The target was a BON domain-containing protein from the Terrabacteria group.

Target sequence: MYEIRLQGQLDQRWRDWFEGFTLAIESDGTTTLTGPVTDQAALHGLLRRIGDLGVTLISLNELHKEHKK

Starting antibody Fv, numbered sequentially along each chain: VH: EVKLEESGGGLVQPGGSMKLSCVASGFTSDFYLVNWVRQSPEKGLEWVAEIFQYRDIAVTYYAESVKGRFTISSDKSKRSVYLQMNNLRAEDTGIYFCSLKYGNYLYWGQGTLVTVSS VL: QAVVTQESALTTSPGETVTLTCRSSTGAVTDFSAANWVQEKPDHLFTGLIGGMLKRIPGVPARFSGSLIGDKAALTITGAQTDDEAIYFCALRDGDAYVFGGGTKLTVL

The two are predicted to dock like this:
Amino acid sequence: MYEIRLQGQLDQRWRDWFEGFTLAIESDGTTTLTGPVTDQAALHGLLRRIGDLGVTLISLNELHKEHKK
Amino acid sequence: EVKLEESGGGLVQPGGSMKLSCVASGFTSDFYLVNWVRQSPEKGLEWVAEIFQYRDIAVTYYAESVKGRFTISSDKSKRSVYLQMNNLRAEDTGIYFCSLKYGNYLYWGQGTLVTVSS
Amino acid sequence: QAVVTQESALTTSPGETVTLTCRSSTGAVTDFSAANWVQEKPDHLFTGLIGGMLKRIPGVPARFSGSLIGDKAALTITGAQTDDEAIYFCALRDGDAYVFGGGTKLTVL
Repeated sequence: MYEIRLQGQLDQRWRDWFEGFTLAIESDGTTTLTGPVTDQAALHGLLRRIGDLGVTLISLNELHKEHKK
Repeated sequence: EVKLEESGGGLVQPGGSMKLSCVASGFTSDFYLVNWVRQSPEKGLEWVAEIFQYRDIAVTYYAESVKGRFTISSDKSKRSVYLQMNNLRAEDTGIYFCSLKYGNYLYWGQGTLVTVSS
Repeated sequence: QAVVTQESALTTSPGETVTLTCRSSTGAVTDFSAANWVQEKPDHLFTGLIGGMLKRIPGVPARFSGSLIGDKAALTITGAQTDDEAIYFCALRDGDAYVFGGGTKLTVL
């Protein structure tokens, strides 16, 4: 599970490009993508697609499904 | 204002090695995408390699014609990207440009000439 | 391997609208093809024009626009100027690679 924050707002046509991710436009004008990444090749492909968009990557964080606290 | 400067080109014999540098000035970010692209009369513009850098994460890709011979890398502290070229061939002759993508900006350097000739 | 095809040369006049096209041998060009347009002027001076999401790069004159027309990427110059005389390249994502077209030489008479 990964959380990715992008600078700016993505319009609706780009939702399909990030299939399997939940896309949320935040009140501060950023976009948050949340979703699964199965392996390193999938992570690299995702980063490559973000680069192709020409948007600024603010952050990328792995979320652990099993939080103890 | 962002400026890119390539360096390290020159004359080299087939089978030799060379390292190119691309230095970015006026740019501060922990996220950037850099491509090396070469131009020759025979092949026009040809993509060579790409690095996507985010903090400690680096993602690299290579054209099939250079895989195993070329290595792209970065040094964040020097705002530099490098292209290590090994086992050079005549077909690698060309002007090598770095191209920086940062957000919705796209910058190109002025190029550095690489000549591979016996 | 994809072959990216552009018109080899086009001629226009100042004030006219001209459209350059970019086609892929492997299928239709889509939003996901990551089409880019760059301008080359002497001496190997490259300037990015159209980038991700077919958006104009900041600082590029408004007369340049990127779009999809049918199965091709397109660069349109609305009101061409003599200073637009240059070679224009497109590049498309093909798998892990970028593939450049052969370039279109635009003459403005």

All structures and outcomes below were computed rather than measured, and remain unverified predictions.

## Trial 1: heavy 55 and light 98

The first trial combined heavy R55→K with light Y98→W. Heavy R55 only grazed target I58, and light Y98 had no steady partner. The bottom line on the pair was improved predicted binding, and this design became the incumbent.

Heavy K55 made no lasting contact, while light W98 packed against target D52. The larger indole ring may have bridged a gap that tyrosine left open, but neither edit was tested alone.

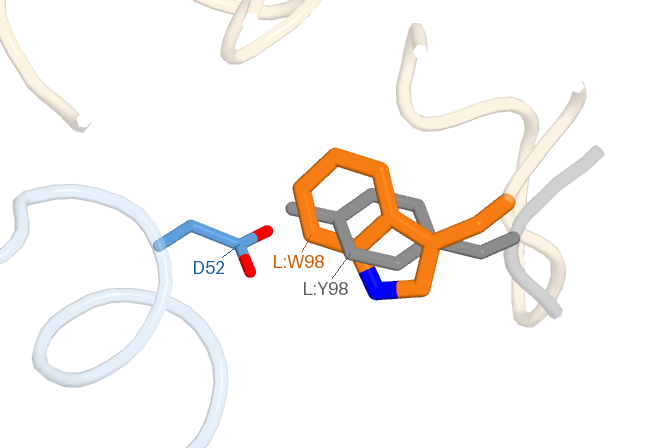
Light Y98→W beside target D52, with the old side chain gray, the new one orange and the target blue. In every panel, a dashed line is a polar contact in that particular model; the text goes by what most predictions agree on, which may be fewer bonds.

## Trial 2: light 32 and 52

Light F32→Y altered a ring resting on target D16 and W17, and light G52→V enlarged a residue that skimmed target D52, L53 and G54. With both swapped in, the binder ended up weaker than the incumbent in the prediction.

Light Y32 kept the packing and added a hydrogen bond to the target D16 backbone. Light V52 met target L53, but light A34 lost target D52. Valine may have crowded a tight spot, although either edit could have been responsible.

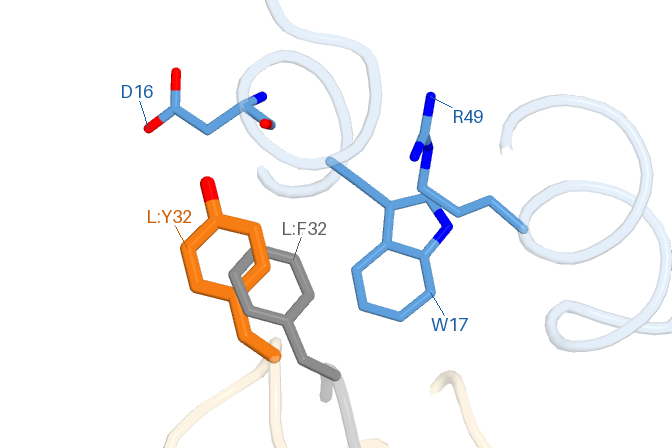
Light F32→Y with target D16, W17 and R49.

## Trial 3: heavy 31 and light 98

Heavy F31→W was paired with light W98→F. Heavy F31 lay against target L47, I50, G51 and L57, and light W98 against target D52. When these edits were introduced, binding was predicted to weaken.

Heavy W31 packed on target T56 and L57 and hydrogen-bonded to the latter's backbone, but left the helix residues behind. Light F98 fell short of target D52. Either loss of packing could explain the decline.

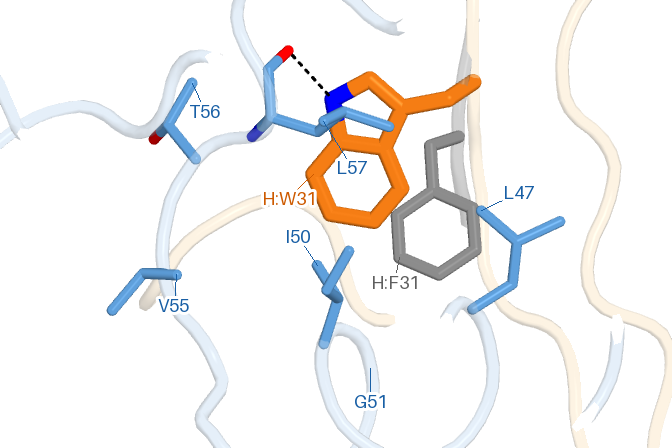
Heavy F31→W with target L47, I50, G51, V55, T56 and L57.

## Trial 4: light 96

Light D96→W replaced a carboxylate that formed a salt bridge with target R48. The computed bottom line was poorer binding.

Light W96 held target R48 only through a backbone hydrogen bond, and the corresponding bond from light G95 disappeared. Heavy E50 picked up a salt bridge to that arginine, yet an acid at light 96 apparently still suited the site better than a bulky neutral ring.

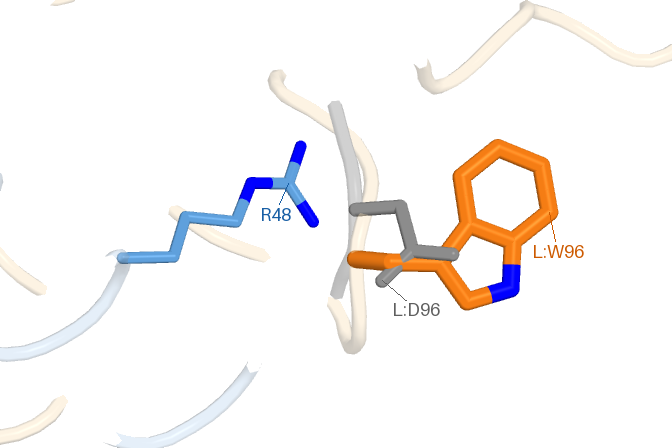
Light D96→W beside target R48.

## Trial 5: heavy 54

Heavy Y54→H changed a CDR-H2 residue that packed on target L57 and L60 and hydrogen-bonded to the L60 backbone. With histidine swapped in, the model gave a weaker binder.

Heavy H54 still touched both leucines, but the hydrogen bond was gone. Its smaller, more polar ring probably also covered this hydrophobic surface less well.

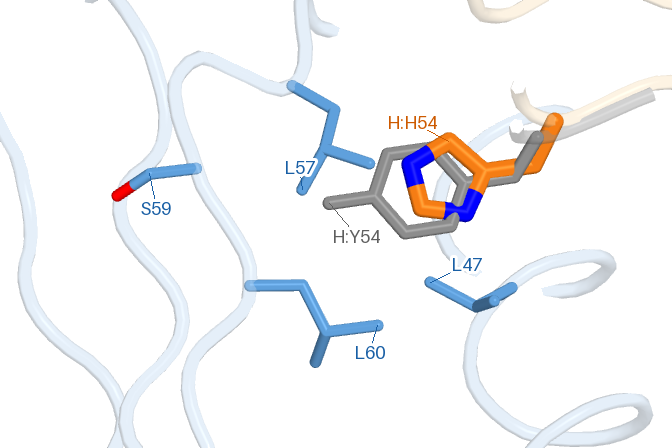
Heavy Y54→H with target L47, L57, S59 and L60.

## Trial 6: heavy 54

Heavy Y54→G removed the side chain that lay across target L57 and L60. Once it was introduced, binding was expected to weaken sharply.

Glycine made no steady contact. Heavy F31 also left target L47, I50 and G51 for I58 and S59, suggesting that the tyrosine both supplied its own packing and helped keep its aromatic neighbour in place.

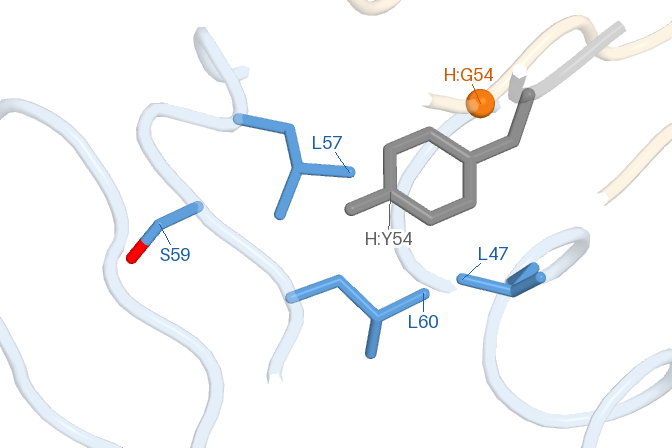
Heavy Y54→G with target L47, L57, S59 and L60.

## Trial 7: light 52

Light G52→D put a charge where glycine had brushed target D52, L53 and G54. The bottom line was far poorer predicted binding.

The model could not place the binder with confidence, so no new contacts could be read. Plausibly, the aspartate lacked room and was also repelled by target D52.

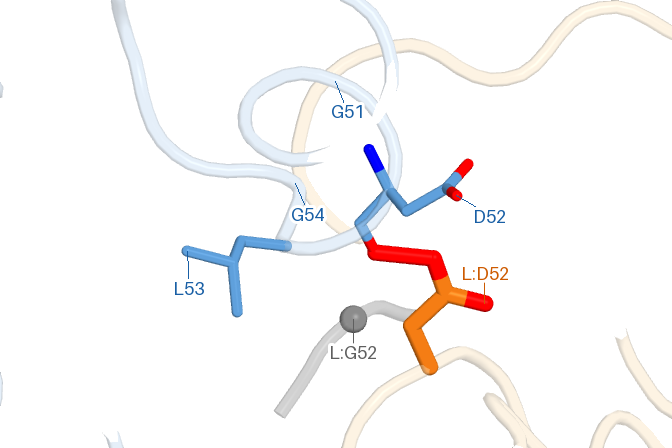
Light G52→D with target G51, D52, L53 and G54.

## Trial 8: light 32

Light F32→G took away the ring that rested on target D16 and W17. With glycine swapped in, the binder came out weaker in the calculation.

Light G32 scarcely reached target W17, and across the interface heavy F31 slipped off target L47, I50 and G51. Aromatic packing against the tryptophan likely helped to steady the whole arrangement.

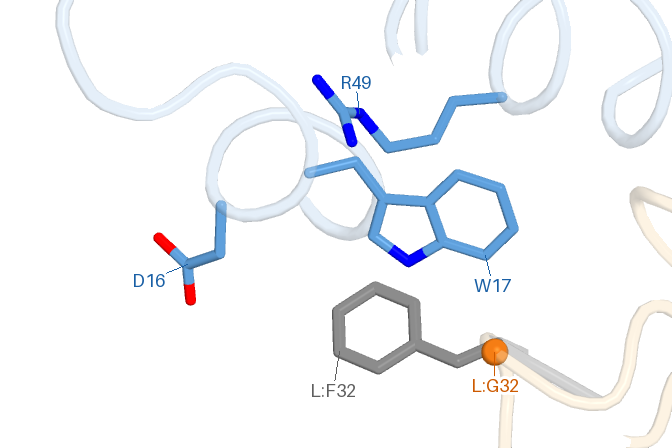
Light F32→G with target D16, W17 and R49.

## Trial 9: heavy 54 and light 32

Heavy Y54→S and light F32→Q made small or flexible polar residues of the rings lying on target L57 and L60 and on target D16 and W17, respectively. When both were introduced, predicted binding weakened greatly.

Heavy S54 touched only target L47, light Q32 kept only target W17, and heavy F31 again lost its hold on the helix. The edits' shares could not be separated, but the result fitted a need for broad nonpolar surfaces at these positions.

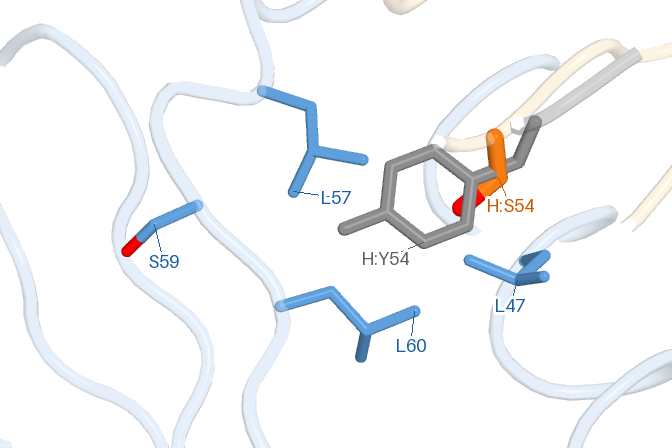
Heavy Y54→S with target L47, L57, S59 and L60.

## Trial 10: heavy 57

Heavy I57→R lengthened and charged a residue in marginal contact with target L43, H44 and L47. Poorer binding was the modelled bottom line.

Heavy R57 hydrogen-bonded to target Q40. Meanwhile heavy Y54 engaged target H44, giving up its packing on target L57 and its bond to the L60 backbone. The new polar contacts seemed a poor trade for the tyrosine's former position.

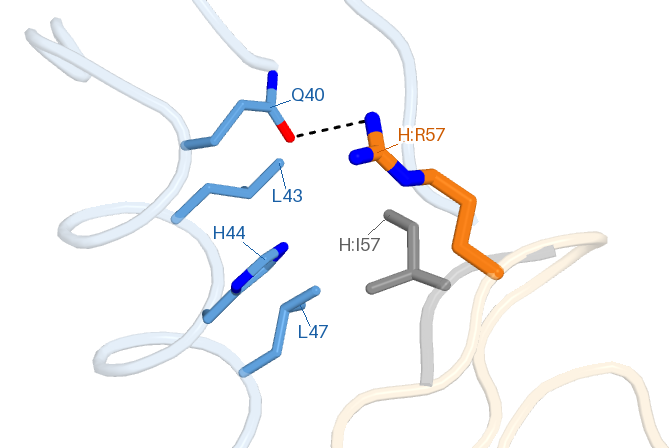
Heavy I57→R with target Q40, L43, H44 and L47.

## Trial 11: light 31 and 52

Light D31→N was combined with light G52→I. Light D31 formed a salt bridge with target R13 and packed on W14, while light G52 lay lightly against target D52 to G54. With the pair swapped in, the binder was predicted to be far weaker.

No reliable bound arrangement emerged. Asparagine could not have kept the salt bridge, and isoleucine may have been too bulky, but their effects were not isolated. Every design with a side chain at light 52 had fared worse, hinting at a shortage of space.

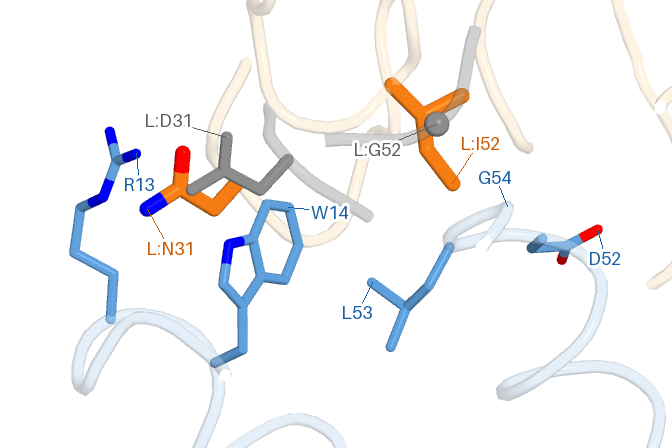
Light D31→N and G52→I with target R13, W14, D52, L53 and G54.

## Trial 12: heavy 59

Heavy V59→H changed a residue packed against target H44. When it was introduced, computed binding stayed about the same, and the incumbent was retained.

Heavy H59 preserved the packing and added a hydrogen bond to target H44. Other contacts were reshuffled, and light D31 lost its salt bridge with target R13, so gains and losses may have cancelled.

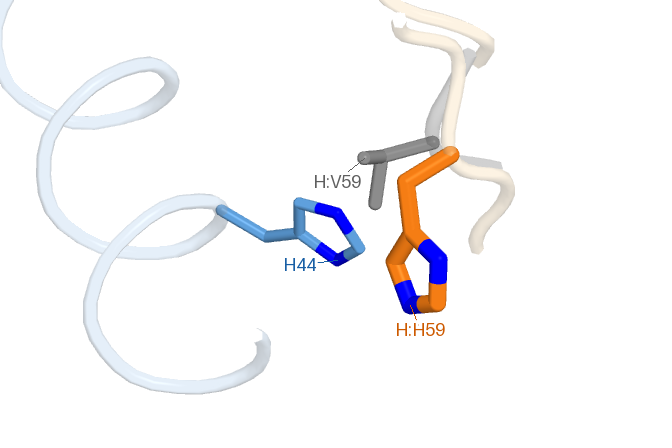
Heavy V59→H beside target H44.

## Trial 13: heavy 52

Heavy F52→L trimmed a side chain that packed on target H44, L47 and R48. The bottom line was improved binding in the model, and this design became the incumbent.

Heavy L52 kept target L47 and R48 but released H44, while heavy E50 regained a salt bridge with target R48. That bridge had also appeared in poorer designs, so the contacts did not clearly explain the gain. Leucine may simply have fitted the helix surface more comfortably.

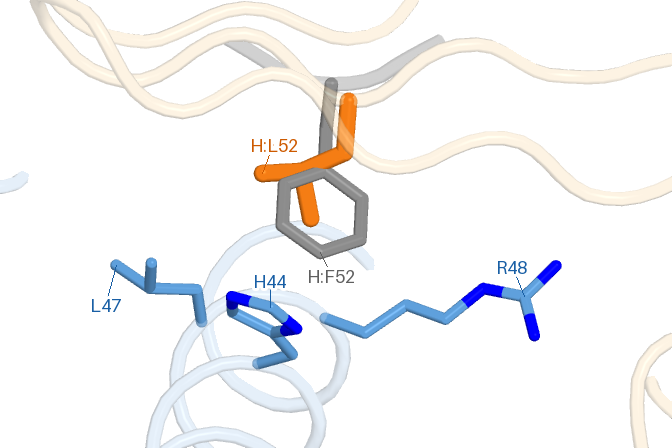
Heavy F52→L with target H44, L47 and R48.

## Trial 14: heavy 33

Heavy L33→R placed a long, charged side chain where leucine had packed on target G51. With arginine swapped in, the binder ended up stronger by prediction, and the edit was carried into a new incumbent.

Heavy R33 retained the packing and added a hydrogen bond to the target G51 backbone, although heavy E50 lost its salt bridge with target R48. Glycine leaves its backbone accessible, so arginine could probably lie against it while donating a bond to its carbonyl.

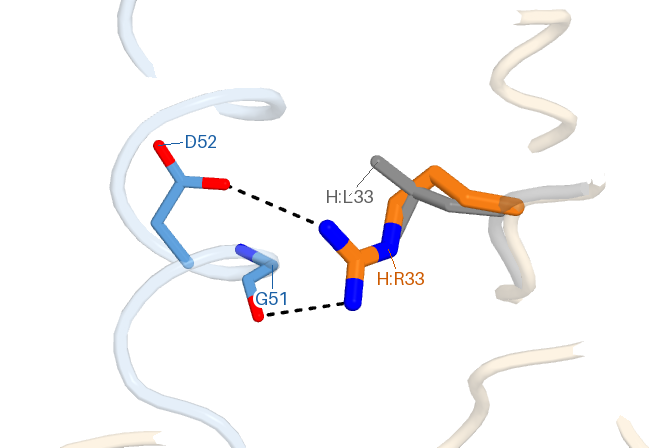
Heavy L33→R with target G51 and D52.

## Trial 15: heavy 54

Heavy Y54→I substituted a branched aliphatic residue for the ring, which by then packed on target L47, L57 and L60. When it was introduced, binding was predicted to weaken substantially.

The binder shifted on the target. Heavy I54 touched target H44 and L47 but neither L57 nor L60, heavy F31 lost its helix contacts, and heavy R33 came close to the like-charged target R48. Hydrophobicity alone seemed insufficient without the reach and flat face of tyrosine.

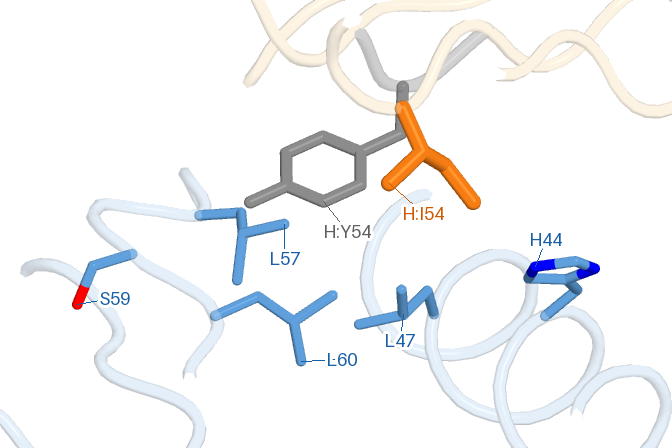
Heavy Y54→I with target H44, L47, L57, S59 and L60.

## The final design

The best design came from trial 14 and carried heavy L33→R, F52→L and R55→K with light Y98→W. It was predicted to bind far better than the start, with a confidently modelled interface.

Final sequences: VH: EVKLEESGGGLVQPGGSMKLSCVASGFTSDFYRVNWVRQSPEKGLEWVAEILQYKDIAVTYYAESVKGRFTISSDKSKRSVYLQMNNLRAEDTGIYFCSLKYGNYLYWGQGTLVTVSS VL: QAVVTQESALTTSPGETVTLTCRSSTGAVTDFSAANWVQEKPDHLFTGLIGGMLKRIPGVPARFSGSLIGDKAALTITGAQTDDEAIYFCALRDGDAWVFGGGTKLTVL

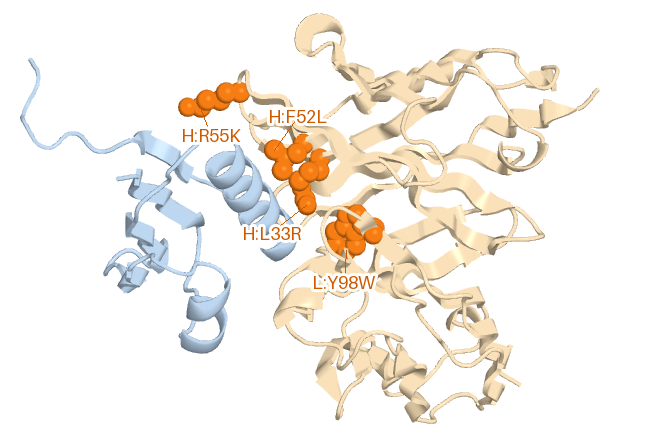
The whole final complex, with the target pale blue, the binder pale orange and side chains differing from the start as orange spheres.

Against this target, the predictions favored nonpolar cover for L47, I50, L57 and L60, supplied mainly by heavy F31, Y54 and L52. Tyrosine outperformed every alternative tried at heavy 54, whereas leucine surpassed phenylalanine at heavy 52. Heavy R33 and N104 provided hydrogen bonds to the exposed backbone of target G51 and G54.

On the light chain, the favored design set aromatic F32 against target W17, W98 against target D52, and M53 against the hydrophobic patch around target W14 and L53. It matched charges by pairing light D31 with target R13, light D96 with target R48, and light R93 with target D52.

The predictions argued against shrinking the rings at heavy 54 or light 32, adding bulk or negative charge at light 52, and replacing the acid at light 96 with a large neutral ring. They also gave little reward for new hydrogen bonds that came at the expense of established packing.